# Shaping a nanobody against RsfS

The target is the ribosomal silencing factor RsfS from Flavobacteriales.

Target sequence: MVREVVNSEILLDNIINSIQEVKADDVCTIDLRNIDNNFCSYFVICNGTSNVHVNSIVGSIQKKISKKLREKPFNTEGESNGEWVLIDYVDIIVHVFQKKMRDYYNLEELWGDASIKKISSKINNEKIKK

Starting nanobody, numbered sequentially along the chain: QVQLVESGGGMVQPGGSLRLSCAASGFLFRFAIMSWVRRAPGKGPEWVSTITGFKGTTDYADSVKGRFTISRDNAKNTLYLQMNSLKPEDTALYYCAKAEDPTDGEPAYWGQGTQVTVSS

Backbone model:
């Protein structure tokens, strides 16, 4: 079944573009499609420098995705503390952390068998191969 | 909107077993820290057990260790409490609770509760 994977690729690309525009730190994706018992296709993980920056990143992502794709998250969790905010787009879960919390939870290590891709935060990095 | 609906309570003799369920909706259940809290007649709330979201790590009050098991089914958005070797002092209204944030286990949302009565 690959129909939702195709829709997820469009959403994924737009989420990544939104994150790059706000210069979030340490952006990566985790591709869960080949992992048994997965509950979604991708995680997108990034961090901000403060609770204010984290919530700004979250707001920017949601605004841009709503504007470009007319997609709204099913749910958003964690905004009041701004330490770890989850944006639930059903097939993609976006995780925006403060650095300390990202290091503590280490979602990348827990899914170490999945394909993990780091995304450059450079303005012109859409053309950078990796 | 967070919704938590407990079920599975009832009357049981000492030594018996019950399984409580909590149907959850309106939030990202898989990553939520979930707890069971109980209120015995004439007493304040007593924490029973917590299960973390992503890793599923469990913890229990000393009074229930070895007898109660918290679990979750993320596909069904359901939290469970398996209660074995029940004692009269386990008589209480049992609440399912959700923490506000995935990093802070402090309960913020509560269901209506389900009554458990253990008596001869």
């Amino acid at each position: 079944m690959v129909r939702e994977v195709v829709n997820s690729e469009i959403l994924l690309d737009n989420i990544i573009n939104s994150i790059q525009e706000v210069k979030a730190d340490d952006v990566c994706t985790i591709d869960l499609r080949n992992i048994d018992n997965n509950f979604c296709s991708y995680f997108v993980i990034c961090n901000g420098t403060s609770n204010v920056h984290v919530n700004s990143i979250v707001g920017s992502i949601q605004k841009k995705i709503s504007k470009k794709l007319r997609e709204k998250p099913f749910n958003t969790e964690g905004e009041s503390n701004g330490e770890w905010v989850l944006i639930d787009y059903v097939d993609i879960i976006v995780h925006v952390f403060q650095k300390k919390m990202r290091d503590y939870y280490n979602l990348e290590e827990l899914w170490g068998d999945a394909s993990i891709k780091k995304i450059s935060s450079k303005i012109n990095n859409e053309k950078i191969k990796k | 909107q967070v919704q938590l609906v407990e079920s599975g309570g009832g009357m049981v003799q000492p030594g018996g077993s019950l399984r409580l369920s909590c149907a959850a909706s309106g939030f990202l259940f898989r990553f939520a820290i979930m707890s069971w809290v109980r209120r015995a007649p004439g007493k304040g709330p007593e924490w029973v057990s917590t299960i973390t979201g992503f890793k599923g790590t469990t913890d229990y009050a000393d009074s229930v260790k070895g007898r109660f098991t918290i679990s979750r089914d993320n596909a069904k958005n359901t939290l469970y409490l398996q209660m074995n070797s029940l004692k009269p002092e386990d008589t209480a209204l049992y609440y399912c609770a959700k923490a506000e944030d995935p990093t802070d286990g402090e309960p913020a949302y509560w269901g209506q509760g389900t009554q458990v009565t253990v008596s001869s």

All structures and outcomes here are computed, with each edit judged from a modelled interface and none measured.

## 1. F31L and F54M

What happens when F31L in CDR1 and F54M in CDR2 replace two aromatic rings? The calculation disfavors the pair, so the starting design remains the template, the best so far and the basis for the next mutant.

Binder Phe31 lies against target Phe39, Phe43, Trp84, Leu86 and His95, while binder Phe54 meets target Phe43, Leu107, Leu110 and Trp111. The mutant cannot be placed reliably. Lost hydrophobic contact is a plausible cause, but neither edit can be singled out.

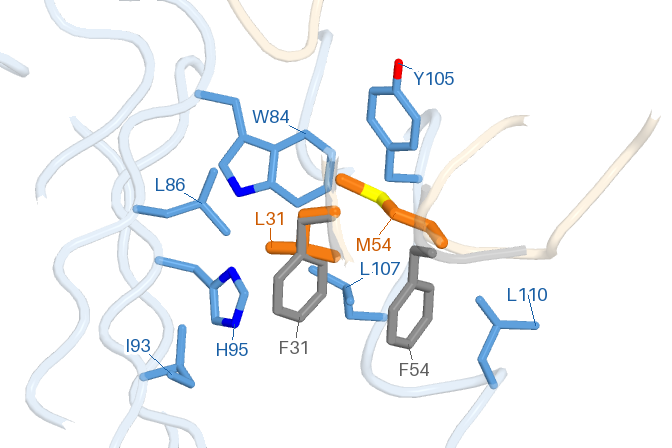
F31L and F54M, laid onto the template's pose near target Trp84, Leu86 and Leu107, with old side chains gray, new ones orange and target residues blue. Only one of the repeated predictions is pictured each time, with dashes for its possible hydrogen bonds; the description keeps to bonds found in a majority of the models.

## 2. L28H

Can histidine stand in for a CDR1 leucine? L28H is predicted to destabilize the complex and is dropped.

Binder Leu28 rests against target Glu77, Asp88 and Ile93. No dependable pose emerges for the mutant, so we can only infer that a rigid, polar ring suits this spot less than an aliphatic side chain.

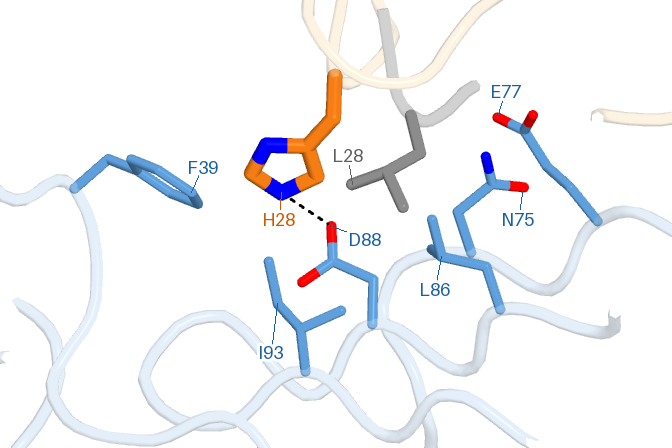
L28H beside target Glu77, Asp88 and Ile93.

## 3. R30L

What if R30L takes a positive charge out of CDR1? This mutant is favored by the calculation and becomes the template.

Arginine contacts target Phe39, and leucine keeps that contact while also reaching Trp111. A compact hydrocarbon probably suits these aromatic rings better than a long, charged chain. Elsewhere, binder Thr103 loses touch with target Tyr105.

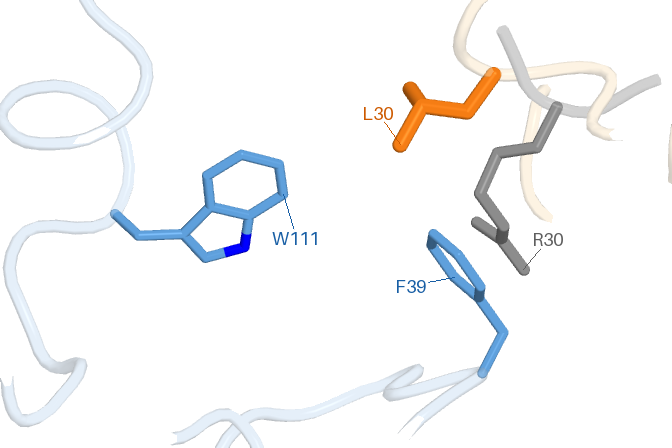
R30L with target Phe39 and Trp111.

## 4. T103N

Does it matter if T103N exchanges a hydroxyl for an amide in CDR3? Predicted stability is about the same, and threonine stays.

Both side chains hydrogen-bond to target Glu83. Asparagine gives up contact with target Trp84 but meets Tyr105 and hydrogen-bonds to it, so the gain may offset the loss.

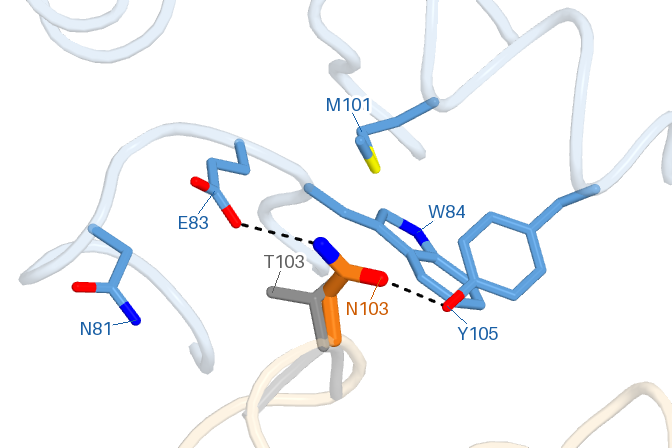
T103N among target Glu83, Trp84 and Tyr105.

## 5. F54Y

How does CDR2 respond when F54Y adds a hydroxyl to its ring? The calculation has no clear preference, leaving the template as it is.

In this template, binder Phe54 touches target Tyr105, Leu107, Leu110 and Trp111. Tyrosine retains only Tyr105 and Leu110, while binder Thr103 regains target Tyr105. The contacts that the ring gives up may therefore be worth little.

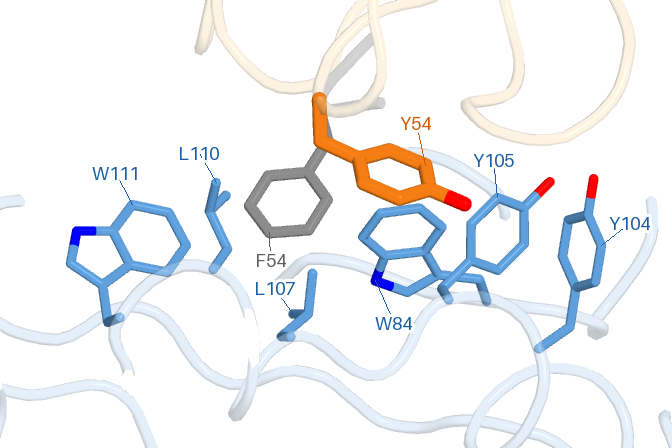
F54Y near target Tyr105, Leu107, Leu110 and Trp111.

## 6. F54V

And if F54V removes that ring altogether? The edit is predicted to stabilize the complex, and it is carried forward.

Valine stays against target Tyr105 and Leu107 but lets go of Leu110 and Trp111, so the contacts alone do not explain the gain. Perhaps a small, branched side chain settles into this hydrophobic patch more easily than either aromatic ring.

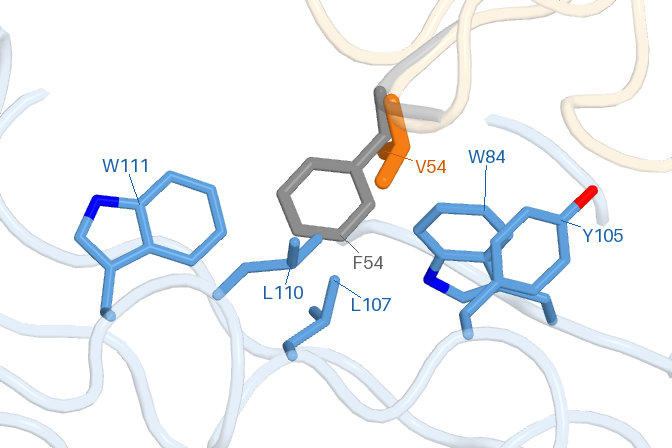
F54V with target Tyr105, Leu107, Leu110 and Trp111.

## 7. F27L and D101T

What comes of pairing F27L in CDR1 with D101T in CDR3? The prediction hardly moves, and neither edit is kept.

Binder residue 27 only grazes target Glu77 in either form. Threonine at 101 preserves aspartate's contact with target Gly78 and Asn81 but lacks its hydrogen bond to Asn81. Binder Thr103 may compensate, since it now bonds to that asparagine and leans on target Glu83.

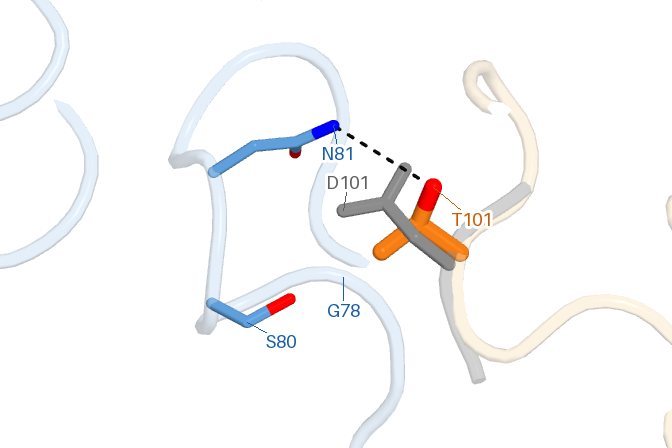
D101T beside target Gly78, Ser80 and Asn81.

## 8. F31W

What does a larger aromatic, F31W, do in CDR1? It is strongly disfavored by the calculation, so phenylalanine remains.

Binder Phe31 now sits among target Phe39, Phe43, Trp84, Leu86, His95 and Trp111, and tryptophan trades Trp111 for Leu107. Binder Asp101 even gains hydrogen bonds to target Ser80 and the Asn81 backbone. These contacts do not account for so large a penalty, though the bulkier ring may strain the fit.

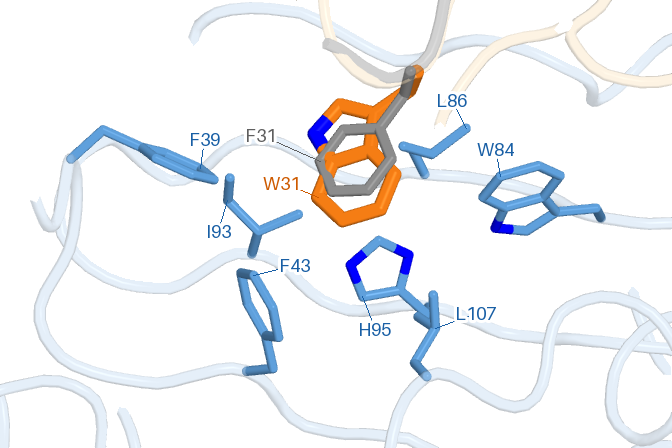
F31W amid target Phe39, Phe43, Trp84, Leu86 and His95.

## 9. E100V and D104Y

What follows when E100V and D104Y remove two acids from CDR3? Together they are predicted to destabilize the complex, and both are set aside.

Position 100 shifts from brushing target Glu77 and Gly78 to brushing Ser80, while position 104 stays at the fringe of target Asn81. The clearer change is that binder Thr103 loses its hydrogen bond to target Glu83. The cost may thus be indirect, and could come from either edit.

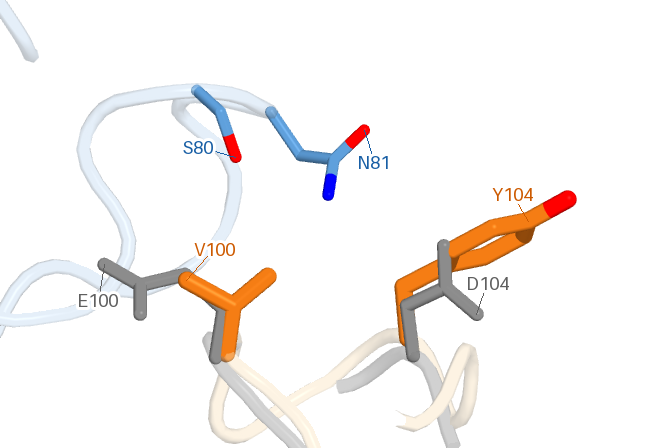
E100V and D104Y near target Ser80 and Asn81.

## 10. F31Y and D101E

How do two conservative edits, F31Y and D101E, fare together? The calculation disfavors them heavily, and the template stands.

Tyrosine keeps target Trp84, Leu86 and His95 but loses Phe39, Phe43 and Trp111. Glutamate remains against target Gly78 and Asn81 without aspartate's hydrogen bond. A hydroxyl could be costly in such hydrophobic surroundings, although this mutant cannot separate the two effects.

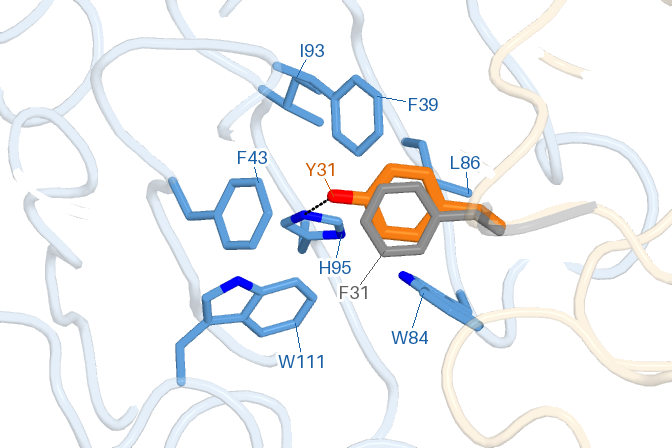
F31Y among target Phe39, Phe43, Trp84 and Trp111.

## 11. L30I and D101S

What if L30I moves a branch point in CDR1 while D101S puts a small, neutral residue in CDR3? The combination is predicted to stabilize the complex, and both edits enter the template.

Isoleucine meets target Phe39 and Trp111, as leucine does. Serine keeps the hydrogen bond to target Asn81 but no longer presses against it or Gly78. Binder Glu100 now lies against that glycine and forms hydrogen bonds with it, including a backbone-to-backbone link. Serine may be making room for its neighbor, though isoleucine could share the credit.

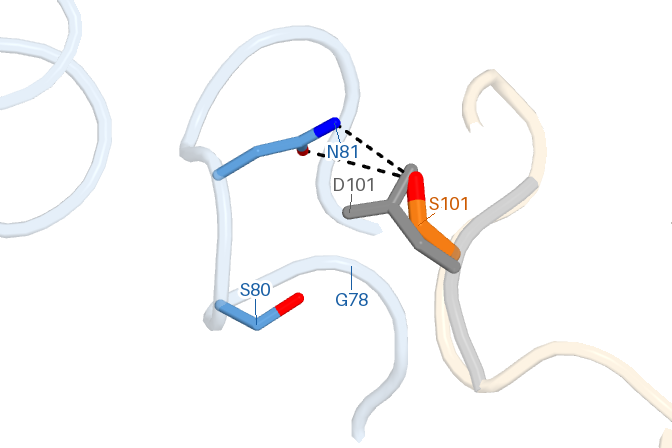
D101S with target Gly78, Ser80 and Asn81.

## 12. E100I

Would a hydrophobic residue serve at binder position 100? E100I is disfavored by the calculation, and glutamate is retained.

In the template, Glu100 hydrogen-bonds to target Ser80 and the backbone of Gly78 and Glu79. Isoleucine finds no lasting contact, and binder Ser101 loses its bond to target Asn81. This target loop seems to need a polar partner, which a hydrocarbon side chain cannot supply.

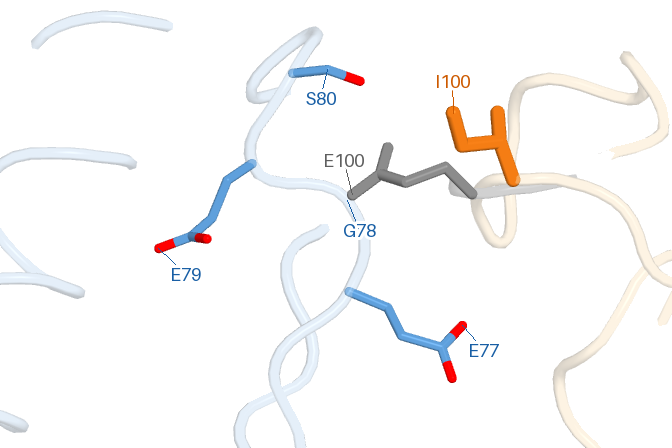
E100I along the target stretch from Glu77 to Ser80.

## 13. F27R

What does F27R achieve by bringing a positive charge into CDR1? Predicted stability is essentially unchanged, so the edit is not adopted.

Phenylalanine merely skims target Asn75 and Glu77. Arginine forms a salt bridge with target Asp88, contacts Phe74 and Val90, and hydrogen-bonds to the backbone of Phe39 and Val90. Meanwhile, binder Leu28 moves from target Phe39 and Ile93 to Glu77 and Leu86. That rearrangement, or the cost of stripping water from a charge, may cancel the gains.

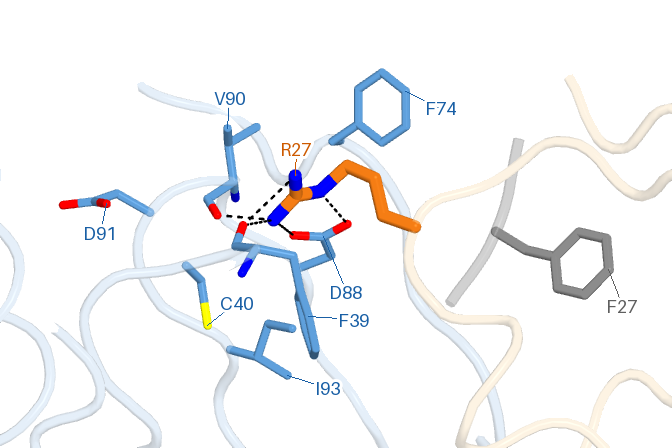
F27R near target Phe39, Phe74, Asp88 and Val90, with the old binder laid onto the new pose.

## 14. L28V

Does shortening the neighboring leucine with L28V make a difference? The calculation is largely indifferent, and leucine stays.

Valine holds on to target Phe39 and Asp88 but not Ile93, and binder Phe31 loses contact with target Phe39. Taken with L28H, this suggests that aliphatic character matters more here than exact length.

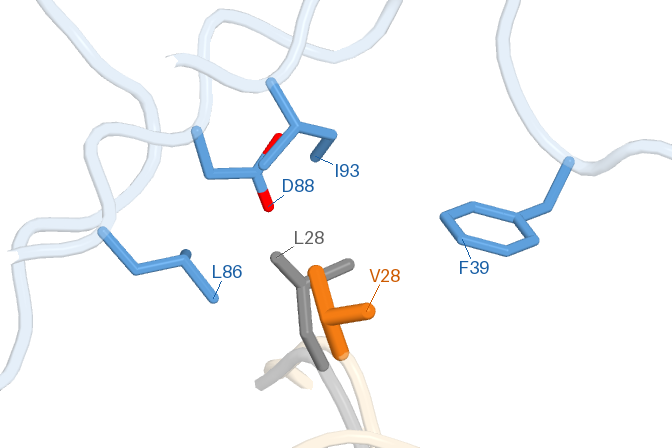
L28V beside target Phe39, Asp88 and Ile93.

## 15. S101M

How about a long, flexible side chain in CDR3, through S101M? This edit is predicted to destabilize the complex and is left behind.

Methionine spreads over target Gly78, Ser80 and Asn81 but forfeits serine's hydrogen bond to Asn81. Binder Glu100 also loses its contact and hydrogen bonds with target Gly78. The added bulk appears to displace polar interactions worth more than the new contact.

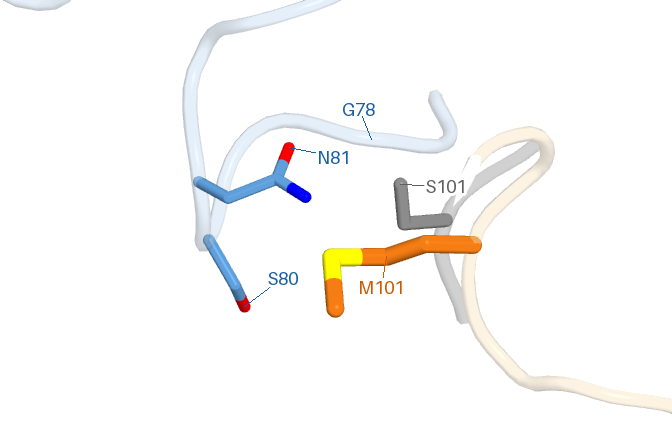
S101M with target Gly78, Ser80 and Asn81.

## 16. T103I

What happens when T103I keeps threonine's branching but removes its hydroxyl? A large destabilization is predicted, so the template keeps threonine.

Binder Thr103 hydrogen-bonds to target Asn81 and Glu83 while nestling against Trp84 and Tyr105. Isoleucine adds contact with target Met101 but cannot make those bonds, and binder Glu100 again releases target Gly78. Since asparagine is tolerated in an earlier template, hydrogen bonding looks like the important property.

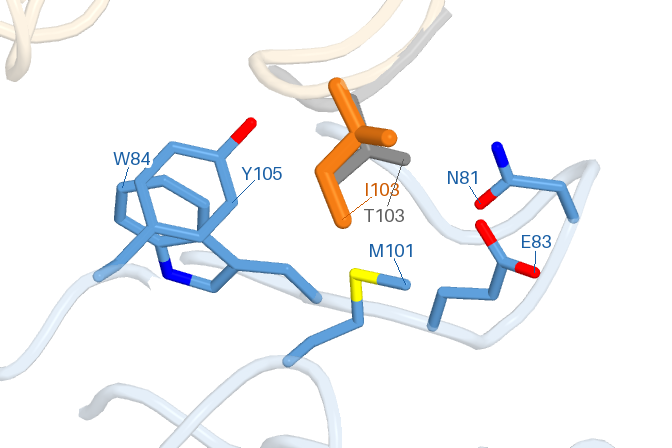
T103I among target Asn81, Glu83, Trp84, Met101 and Tyr105.

## 17. F31V

Can valine take the place of another ring, this time as F31V in CDR1? The calculation disfavors this mutant, and it is discarded.

Of the target cluster surrounding phenylalanine, valine reaches only Trp84. Binder Leu28 also loses target Asp88, and binder Ser101 loses its bond to target Asn81. Underfilling this site may loosen the wider interface.

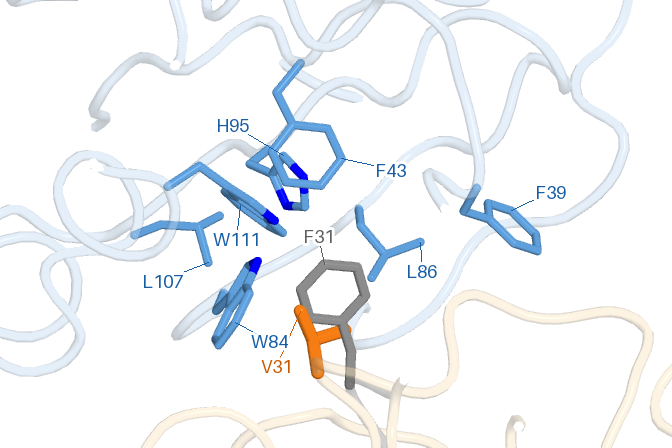
F31V amid target Phe39, Phe43, Trp84, Leu86 and His95.

## 18. V54I and T103K

What if V54I slightly enlarges a CDR2 side chain while T103K adds a positive charge to CDR3? The pair is strongly disfavored by the calculation, and neither edit is taken up.

Isoleucine touches the same target residues as valine now does: Trp84, Tyr105, Leu107 and Leu110. Lysine makes a salt bridge with target Glu83 and reaches Met101, but loses the Asn81 hydrogen bond and contact with Trp84 and Tyr105. Binder Glu100 parts from target Gly78 as well. These changes point toward lysine, though its effect is not isolated.

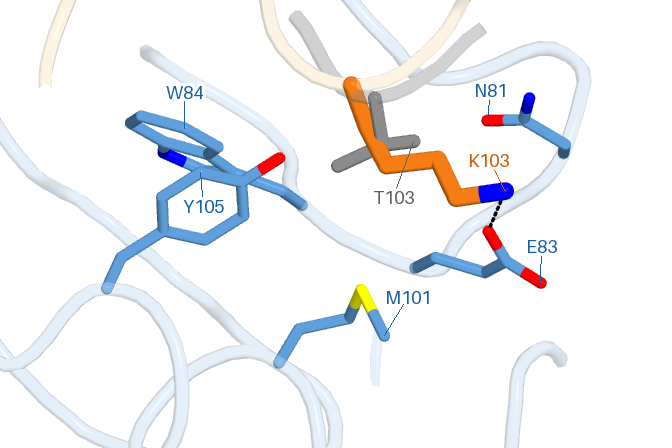
T103K near target Asn81, Glu83, Trp84 and Met101.

## What RsfS asks of a binder

The best design overall carries R30I, F54V and D101S. The calculation strongly favors it over the start, and its interface is predicted with confidence.

Its sequence: QVQLVESGGGMVQPGGSLRLSCAASGFLFIFAIMSWVRRAPGKGPEWVSTITGVKGTTDYADSVKGRFTISRDNAKNTLYLQMNSLKPEDTALYYCAKAESPTDGEPAYWGQGTQVTVSS

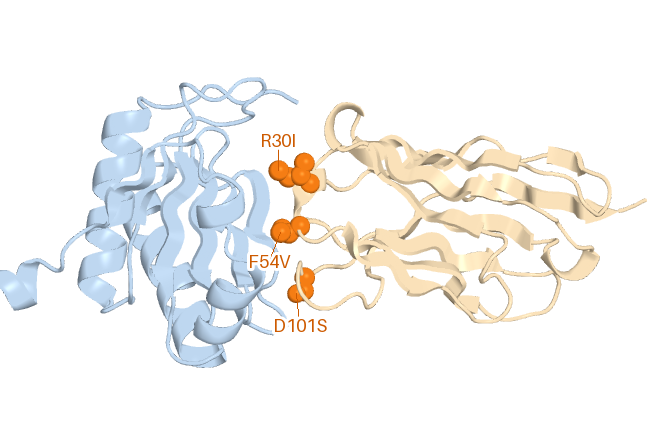
The whole complex, with the target pale blue, the binder pale orange and the side chains that differ from the start as orange spheres.

On the target's hydrophobic face, the predictions favor nonpolar side chains of well-matched size. Binder Phe31 fills the cluster around target Phe43, Trp84 and Leu86, and is preferred to both tryptophan and valine. Position 30 suits leucine or isoleucine against target Phe39 and Trp111, position 28 accepts leucine or valine, and position 54 does better with valine than with phenylalanine or tyrosine.

Along target Glu77 to Glu83, the predictions favor polar partners in CDR3: glutamate at 100 to engage the loop backbone, a small residue such as serine at 101, and a compact hydrogen-bonding residue, threonine or asparagine, at 103. The modelled interface also includes residues never varied here. Binder Lys98 forms a salt bridge with target Glu77, binder Pro102 rests on target Trp84 and Leu86, and binder Lys55 meets target Tyr104 and Tyr105.

The predictions argue against resizing Phe31, placing histidine at 28, or putting hydrophobic side chains at 100, 101 or 103. Added contacts, even salt bridges, bring no predicted gain in several mutants where existing interactions give way, so each edit should be judged along with what happens to its neighbors.